# Substitutions in a minibinder against a putative pre-16S rRNA nuclease

A methionine in a surface loop, with a leucine beside it, is the landmark of this site on a putative pre-16S rRNA nuclease from Actinomycetes. Nearby, a short strand and a helix offer a mixture of nonpolar, polar and charged side chains.

Target sequence: MTRGPDKPGEDDPGPGRRIGVDVGSVRVGVAMSDPSPMLASPLQTLRRSARDDSDVAQLAELVAEHDVVEVVVGLPRTLADRHGSAAEDAVRYAGLVRHRIAPVPVRMADERLSTVSASRMLSSRGMSAREQRAVVDQAAAVEILQGWLDARSARIDRSGTGGAASEPAGSSEE

Starting minibinder, 77 residues: SERARKVRTFLETLFAMVEHLPRLFRFGIDARAARLRQYRKLRRRVERYLRVQGLDTPAIRAVFERQMAELEAVARQ

The predicted pose of the binder on its target:
Amino acid sequence: MTRGPDKPGEDDPGPGRRIGVDVGSVRVGVAMSDPSPMLASPLQTLRRSARDDSDVAQLAELVAEHDVVEVVVGLPRTLADRHGSAAEDAVRYAGLVRHRIAPVPVRMADERLSTVSASRMLSSRGMSAREQRAVVDQAAAVEILQGWLDARSARIDRSGTGGAASEPAGSSEE
Amino acid sequence: SERARKVRTFLETLFAMVEHLPRLFRFGIDARAARLRQYRKLRRRVERYLRVQGLDTPAIRAVFERQMAELEAVARQ
């Protein structure tokens, strides 16, 4: 079951740190924001473990440690189809996180909000393959989160402070 | 204090970026123009942050400018 992207600023939890997540098959890139929130910065790379979900537990620990109010998971788009196997994996991963950190919301961010897509990283010199992958994963997470924060800011500016309460219900009721 | 927490948050955020972005520029983004675009975006975002948070003082600005100068030099390589 595939969930479409969420809208930045809709059902917004207010001020507080956000975490952004780039879900890969082997690794998870993690970024975090300041509490206002305005700026995304790299935090770490987690190794995925389907066996015991230890990466999900590590992410939940970061959420608690930093008083995170919202987690943003990148929703990749492959080919012309709206939903590919990577998107299904990201949605499933978000579900595991959502269960673990409730009631902190988990959002799916459209990858088009960021510049993380196919043109991101080129080969490097002097870095191990492991180091290159970590740099790429964290950069992707930062771009996902920063794109979300930029779009959130733009929506809040357009609606003026306090208008958010009346917006979330109407358009999702099909 | 609230101001001390804001300064700490700024420094933590800035130094995380400054640790990461030189690696990204040297090893992950080949085109100088692309690195400079990322540098300029970052600079604008951080300057806005300093203004909005009321942190744009001579002491904090000096730290910011020193870190930005080092990052710009890497981006231009």

All structures and outcomes here are computed rather than measured, so every verdict on binding is a prediction.

The landmark is target Met38, which meets the binder's second helix, while the binder's first helix runs past target Leu39, Pro42 and Val135. Each variant is compared with the parent sequence, meaning the best design so far. Substitutions are always in the binder.

## Phe27His

Q: Binder Phe27, in the first helix, rests against target Arg125, Gly126 and Met127. Does Phe27His leave affinity intact?

A: No, predicted affinity drops, and the parent sequence stays. Histidine only grazes those residues and target Gln132. Its smaller, more polar ring probably covers this loop less well.

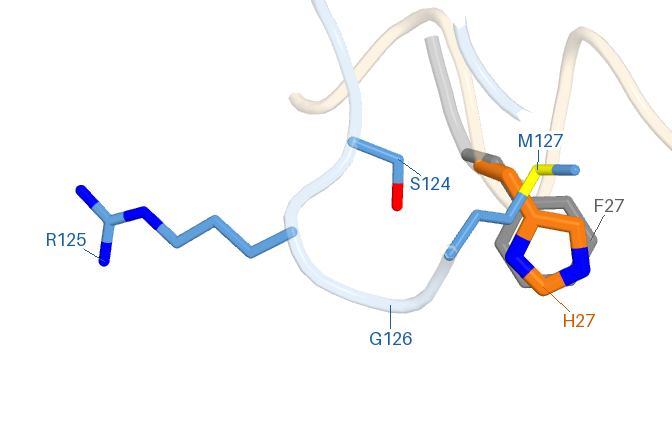
Phe27His beside target Arg125, Gly126 and Met127, with the old side chain gray, the new one orange and the target's residues blue. The close-ups each come from a single predicted structure, whose polar contacts are dashed; the text goes by what most predictions agree on, which may be fewer bonds.

## Tyr49Leu

Q: Binder Tyr49, in the second helix, lies against target Asp34, Met38 and Leu39. Tighter or looser binding after Tyr49Leu?

A: Much looser, by prediction, so tyrosine stays. Leucine keeps target Asp34 and Met38 but misses Leu39, which binder Arg45 picks up. Binder Thr9 and His20 also lose contacts. A nonpolar side chain alone seems insufficient without the ring's reach and flat face.

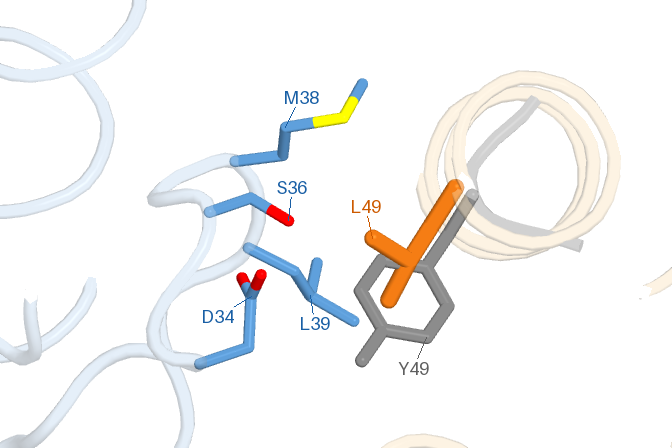
Tyr49Leu with target Asp34, Met38 and Leu39.

## His20Met

Q: Binder His20, in the first helix, sits among target Pro42, Val135, Gln138 and Ala139. How would you describe the impact of His20Met on binding?

A: Positive, the prediction says, and this variant becomes the parent sequence. Methionine keeps these contacts except Val135. A flexible, nonpolar chain plausibly suits the target's proline and alanine better than a polar ring does.

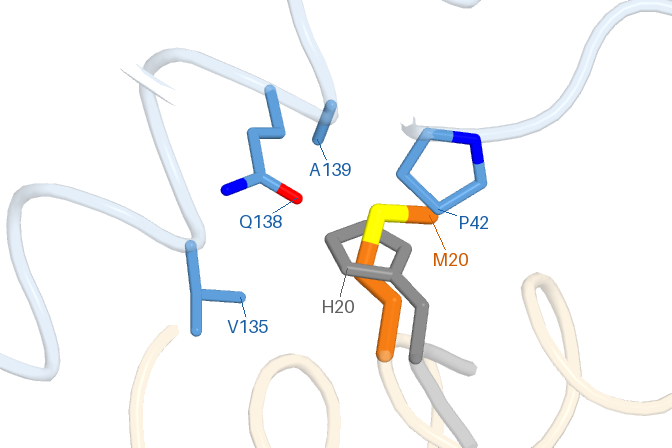
His20Met among target Pro42, Val135, Gln138 and Ala139.

## Thr13Ile and Phe15Gly

Q: In the binder's first helix, Thr13 touches target Leu39, while Phe15 has no lasting target contact. Should we prioritize Thr13Ile with Phe15Gly when choosing binders to make?

A: Yes, predicted binding rises, and both are carried forward. Isoleucine reaches target Asp34 as well as Leu39, and glycine stays out of contact. Replacing a hydroxyl with more hydrocarbon beside a leucine may help, but the substitutions arrive together, so neither can claim the credit.

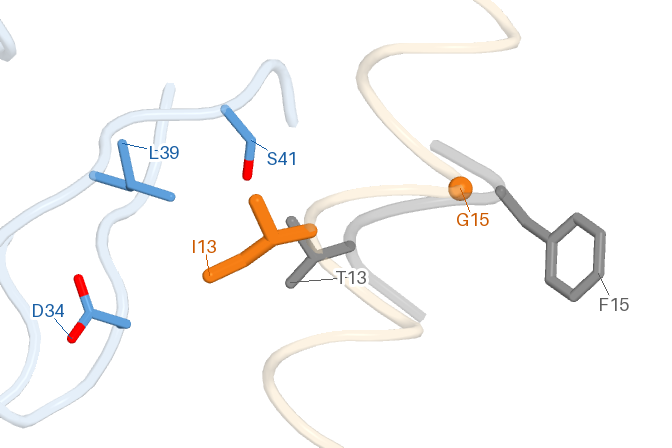
The Thr13Ile and Phe15Gly variant, with target Asp34, Leu39 and Ser41.

## Tyr49Lys

Q: Binder Tyr49 still spans target Asp34, Met38 and Leu39. Does affinity survive Tyr49Lys?

A: No, predicted affinity falls sharply, and tyrosine is kept. The binder cannot be placed reliably, so there are no new contacts to read. Lysine could in principle pair with target Asp34, but a thin, charged chain is probably a poor cover for methionine and leucine.

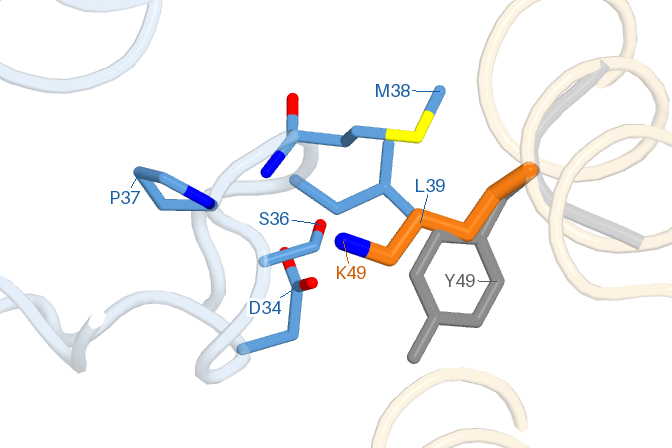
Tyr49Lys laid onto the earlier design's pose, near target Asp34, Met38 and Leu39.

## Ala34Leu

Q: Binder Ala34, in the second helix, makes no consistent contact with the target. Tighter or looser after Ala34Leu?

A: Neither, really: predicted binding is about the same, and alanine remains. Leucine just brushes target Arg120, apparently burying too little surface to matter.

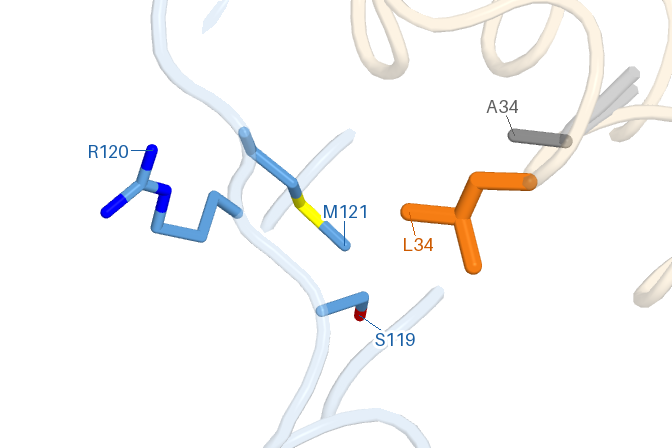
Ala34Leu near target Ser119, Arg120 and Met121.

## Thr9Asp and Ile29Leu

Q: Binder Thr9, in the first helix, contacts target Asp34, and binder Ile29, in a loop, skims target Leu122 and Ser123. What impact do Thr9Asp and Ile29Leu have on binding?

A: A negligible one is predicted, and neither is adopted. Aspartate forms a salt bridge with target Arg17 in place of the Asp34 contact, while leucine lightly touches target Leu122. Gains and losses may cancel, especially since exposed charges must give up water to pair.

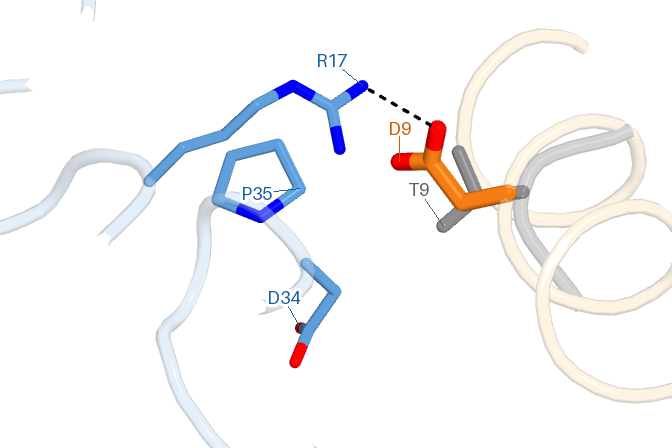
Thr9Asp with target Arg17, Asp34 and Pro35.

## Thr9Lys

Q: The parent sequence retains Thr9 against target Asp34. Does Thr9Lys deserve priority?

A: No, set it aside, because predicted binding falls steeply. Lysine puts a positive charge close to target Arg17. Binder Ile13 also loses target Asp34, and binder Asp30 loses its salt bridge to target Arg125. Repulsion is the likely cause, consistent with aspartate being tolerated here.

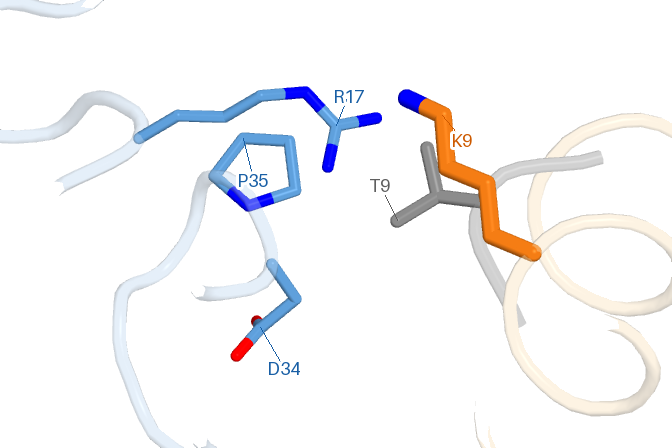
Thr9Lys beside target Arg17, Asp34 and Pro35.

## Asp30Met

Q: Binder Asp30, in the loop after the first helix, forms a salt bridge with target Arg125. Does Asp30Met leave affinity intact?

A: Predicted affinity actually increases, giving a new parent sequence. Methionine itself finds no stable partner on the target. Elsewhere, binder Met17 gains target Pro42 and Val142, and binder Met20 also gains Val142, while binder Arg23 and Leu24 ease away from target Val135 and Ala139, respectively. The benefit may come indirectly from how the first helix settles, since contacts at position 30 do not explain it.

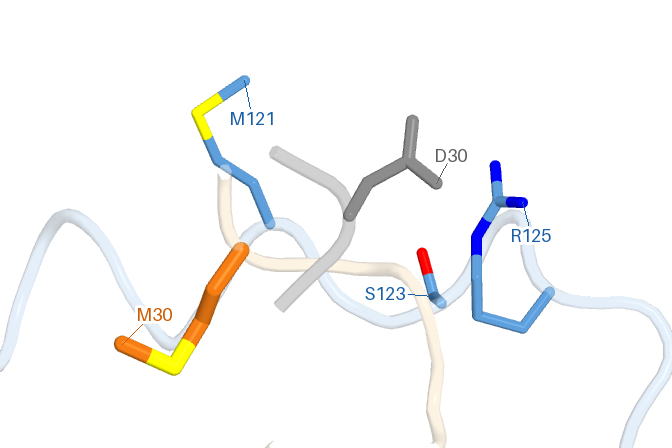
Asp30Met near target Met121, Ser123 and Arg125.

## Ala16Trp

Q: Binder Ala16, in the first helix, sits against target Pro42. Tighter or looser binding after Ala16Trp?

A: Far looser, as modelled, so alanine stays. Tryptophan touches target Pro42 and Gln138, but binder Met17 loses target Ser41 and Pro42, and binder Ile13 loses target Asp34. The large ring probably props its neighbours away from the surface.

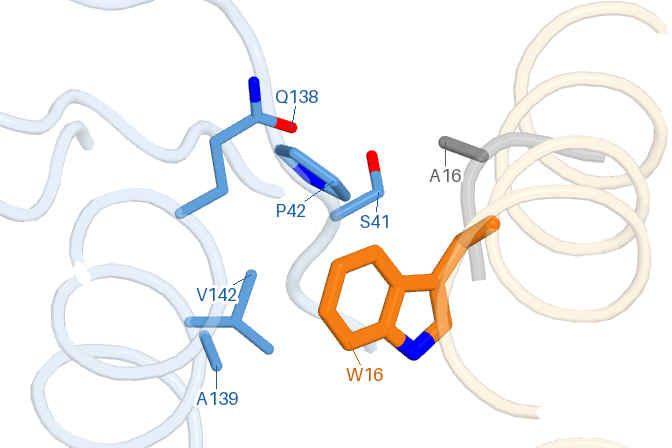
Ala16Trp among target Ser41, Pro42, Gln138 and Val142.

## Gln77Ala

Q: Gln77, the binder's last residue, has no regular contact with the target. How would you describe the effect of Gln77Ala on binding?

A: Negligible, according to the prediction, and the parent sequence stands. Alanine is likewise out of contact. A hydrogen bond between binder Gln38 and target Glu143 disappears, suggesting that this bond contributes little.

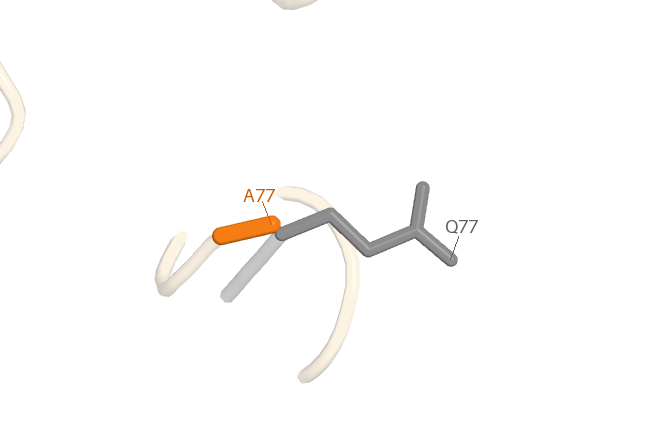
Gln77Ala, with no target residue close enough to be drawn.

## Arg23Val

Q: Binder Arg23, in the first helix, now only grazes target Val135. Should Arg23Val move up our list of binders to make?

A: There is no particular reason, as predicted binding is essentially unchanged, and arginine stays. Valine nestles against target Met127 and Val135, and binder Leu24 regains target Ala139. However, binder Met20 loses target Gln138 and binder Phe27 loses target Val135, so packing seems merely redistributed.

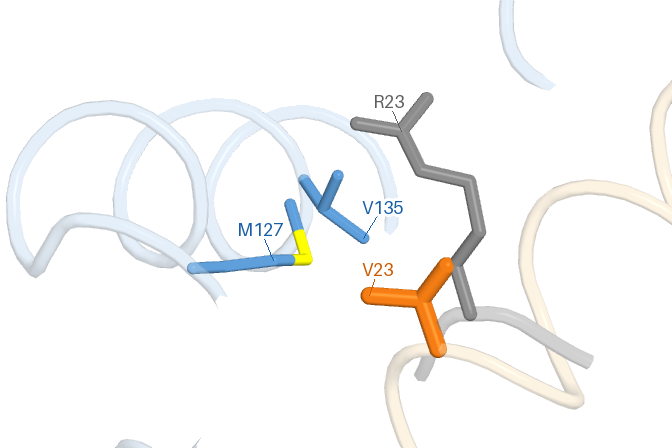
Arg23Val with target Met127 and Val135.

## Tyr49Arg

Q: The ring of binder Tyr49 covers target Asp34, Met38 and Leu39. Is affinity preserved with Tyr49Arg?

A: No, computed affinity drops a long way, and tyrosine remains. No dependable bound arrangement emerges. Arginine has a flat end group, but a charged one, and together with leucine and lysine it suggests that this patch prefers a broad, neutral ring.

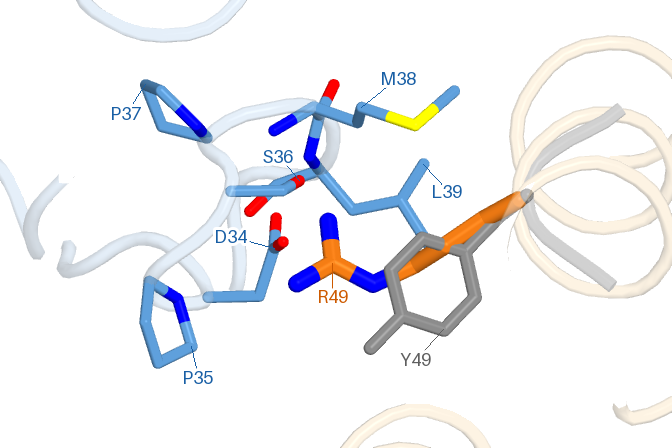
Tyr49Arg laid onto the earlier design's pose, beside target Asp34, Met38 and Leu39.

## Arg26Leu and Val52Leu

Q: Binder Arg26, in the first helix, has no persistent target contact, while binder Val52, in the second, leans on target Met38. Tighter or looser after Arg26Leu with Val52Leu?

A: Looser, by prediction, and neither is kept. Binder Leu26 remains out of contact, and Leu52 still meets target Met38. Binder Arg23 and Leu24 regain packing, while the bond from binder Gln38 to target Glu143 goes. These contacts do not explain the decline, and either substitution could be responsible.

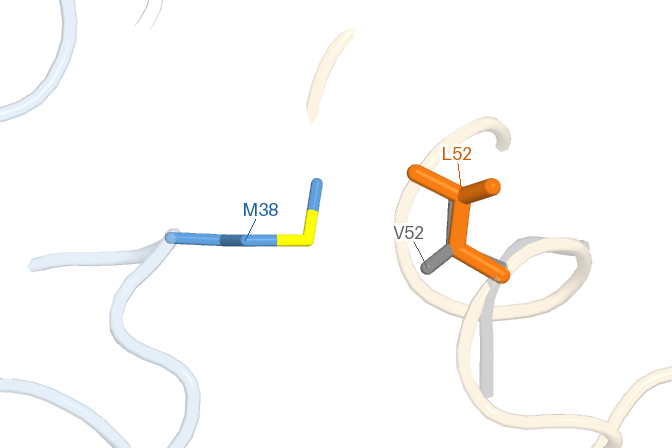
Val52Leu beside target Met38.

## Ile29Tyr and Arg45Ser

Q: Binder Ile29 now rests on target Leu122. Binder Arg45, in the second helix, lies against target Gln146 and forms a salt bridge with Asp150. What is the impact of Ile29Tyr with Arg45Ser?

A: Strongly negative for predicted binding, so both are dropped. Tyrosine meets target Met127 instead, serine scarcely reaches target Leu39, and binder Phe27 loses target Val135. Gains elsewhere, including a salt bridge from binder Lys41 to target Glu143, do not compensate. Losing the arginine's partners is a plausible cause, but the tyrosine may also contribute.

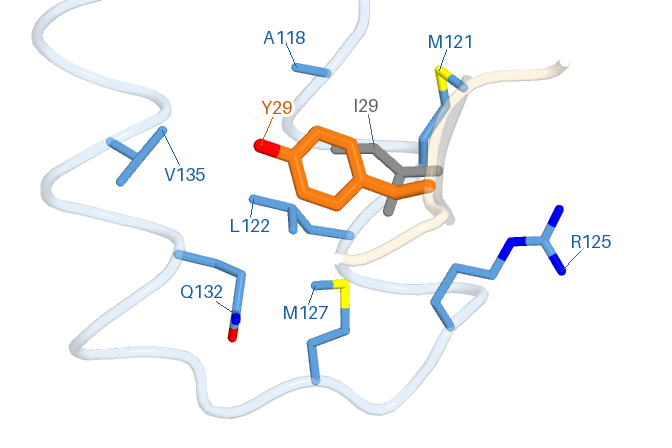
Ile29Tyr among target Leu122, Arg125, Met127 and Val135.

## Ile13Phe

Q: Binder Ile13 now contacts target Asp34, Leu39 and Ser41. Would you prioritize Ile13Phe?

A: There is little reason to, since predicted binding holds level, and isoleucine is retained. Phenylalanine lies on target Leu39, Ala40 and Ser41, while binder Met17 loses target Pro42 and Val142. The ring seems to fit at its neighbour's expense.

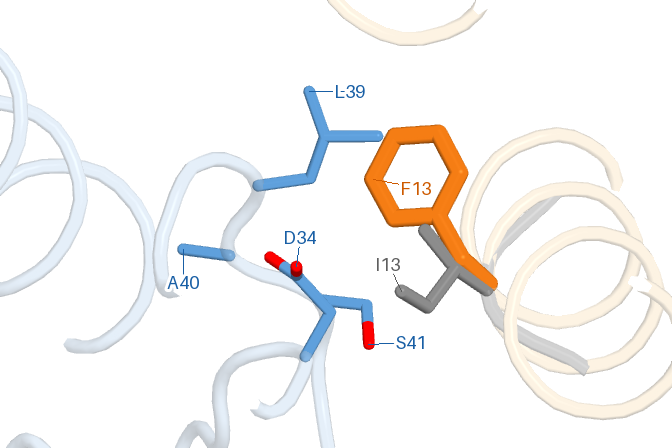
Ile13Phe with target Asp34, Leu39, Ala40 and Ser41.

## Ala16Phe

Q: The methyl group of binder Ala16 touches target Pro42. Does Ala16Phe leave affinity intact?

A: No, predicted affinity is far lower, and alanine is kept. Phenylalanine reaches target Pro42, Ala139 and Val142, but the binder shifts. Its Thr9 loses target Asp34, and its Met17 loses target Ser41 and Pro42. As with tryptophan, there appears to be too little room for a ring.

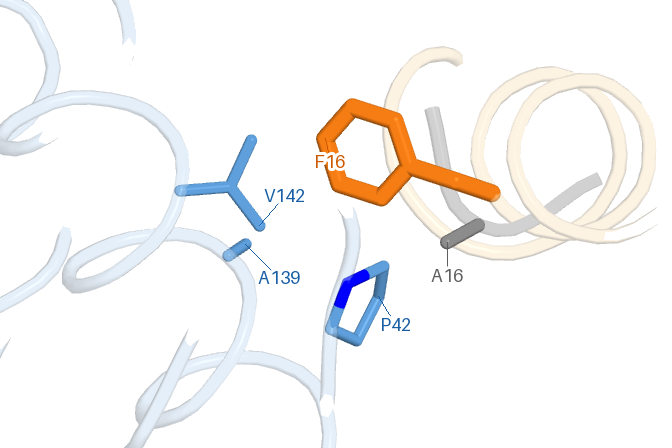
Ala16Phe with target Pro42, Ala139 and Val142, the old binder laid onto the new pose.

## The resulting design

The best design overall carries Thr13Ile, Phe15Gly, His20Met and Asp30Met. It is predicted to bind far better than the starting design, and its interface is modelled with confidence.

Final sequence: SERARKVRTFLEILGAMVEMLPRLFRFGIMARAARLRQYRKLRRRVERYLRVQGLDTPAIRAVFERQMAELEAVARQ

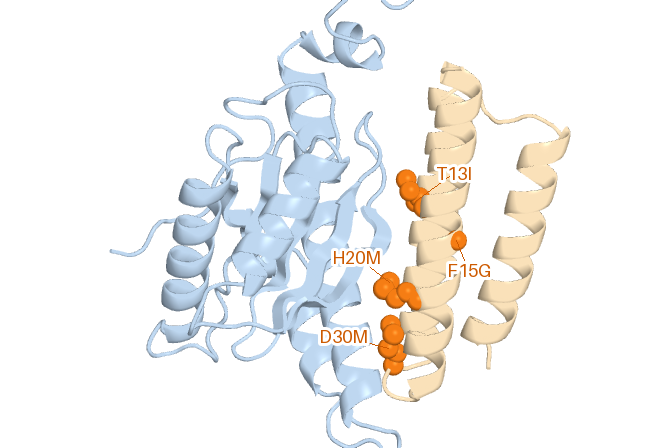
The whole final complex, with the target pale blue, the binder pale orange and the side chains that differ from the start as orange spheres.

## What this target wants from a binder

The predictions favor a largely nonpolar face on the binder's first helix. Ile13, Met17 and Met20 together cover target Leu39, Ser41, Pro42, Ala139 and Val142. Position 13 accepts isoleucine or phenylalanine, position 20 prefers methionine to histidine, and position 16 does best with small alanine. Farther along, binder Leu24, Phe27 and Ile29 meet the patch around target Val135, Met127 and Leu122. At loop position 30, methionine is favored over aspartate, even at the cost of a salt bridge.

On the second helix, the predictions strongly favor binder Tyr49 over target Asp34, Met38 and Leu39, with binder Arg48 and Val52 also flanking Met38. Binder Arg45, paired with target Asp150, looks worth keeping, although no variant tests it alone.

The changes to avoid, by these predictions, are a positive charge at binder position 9 near target Arg17, a bulky ring at 16, a smaller polar ring at 27, and an aliphatic or positively charged replacement for Tyr49.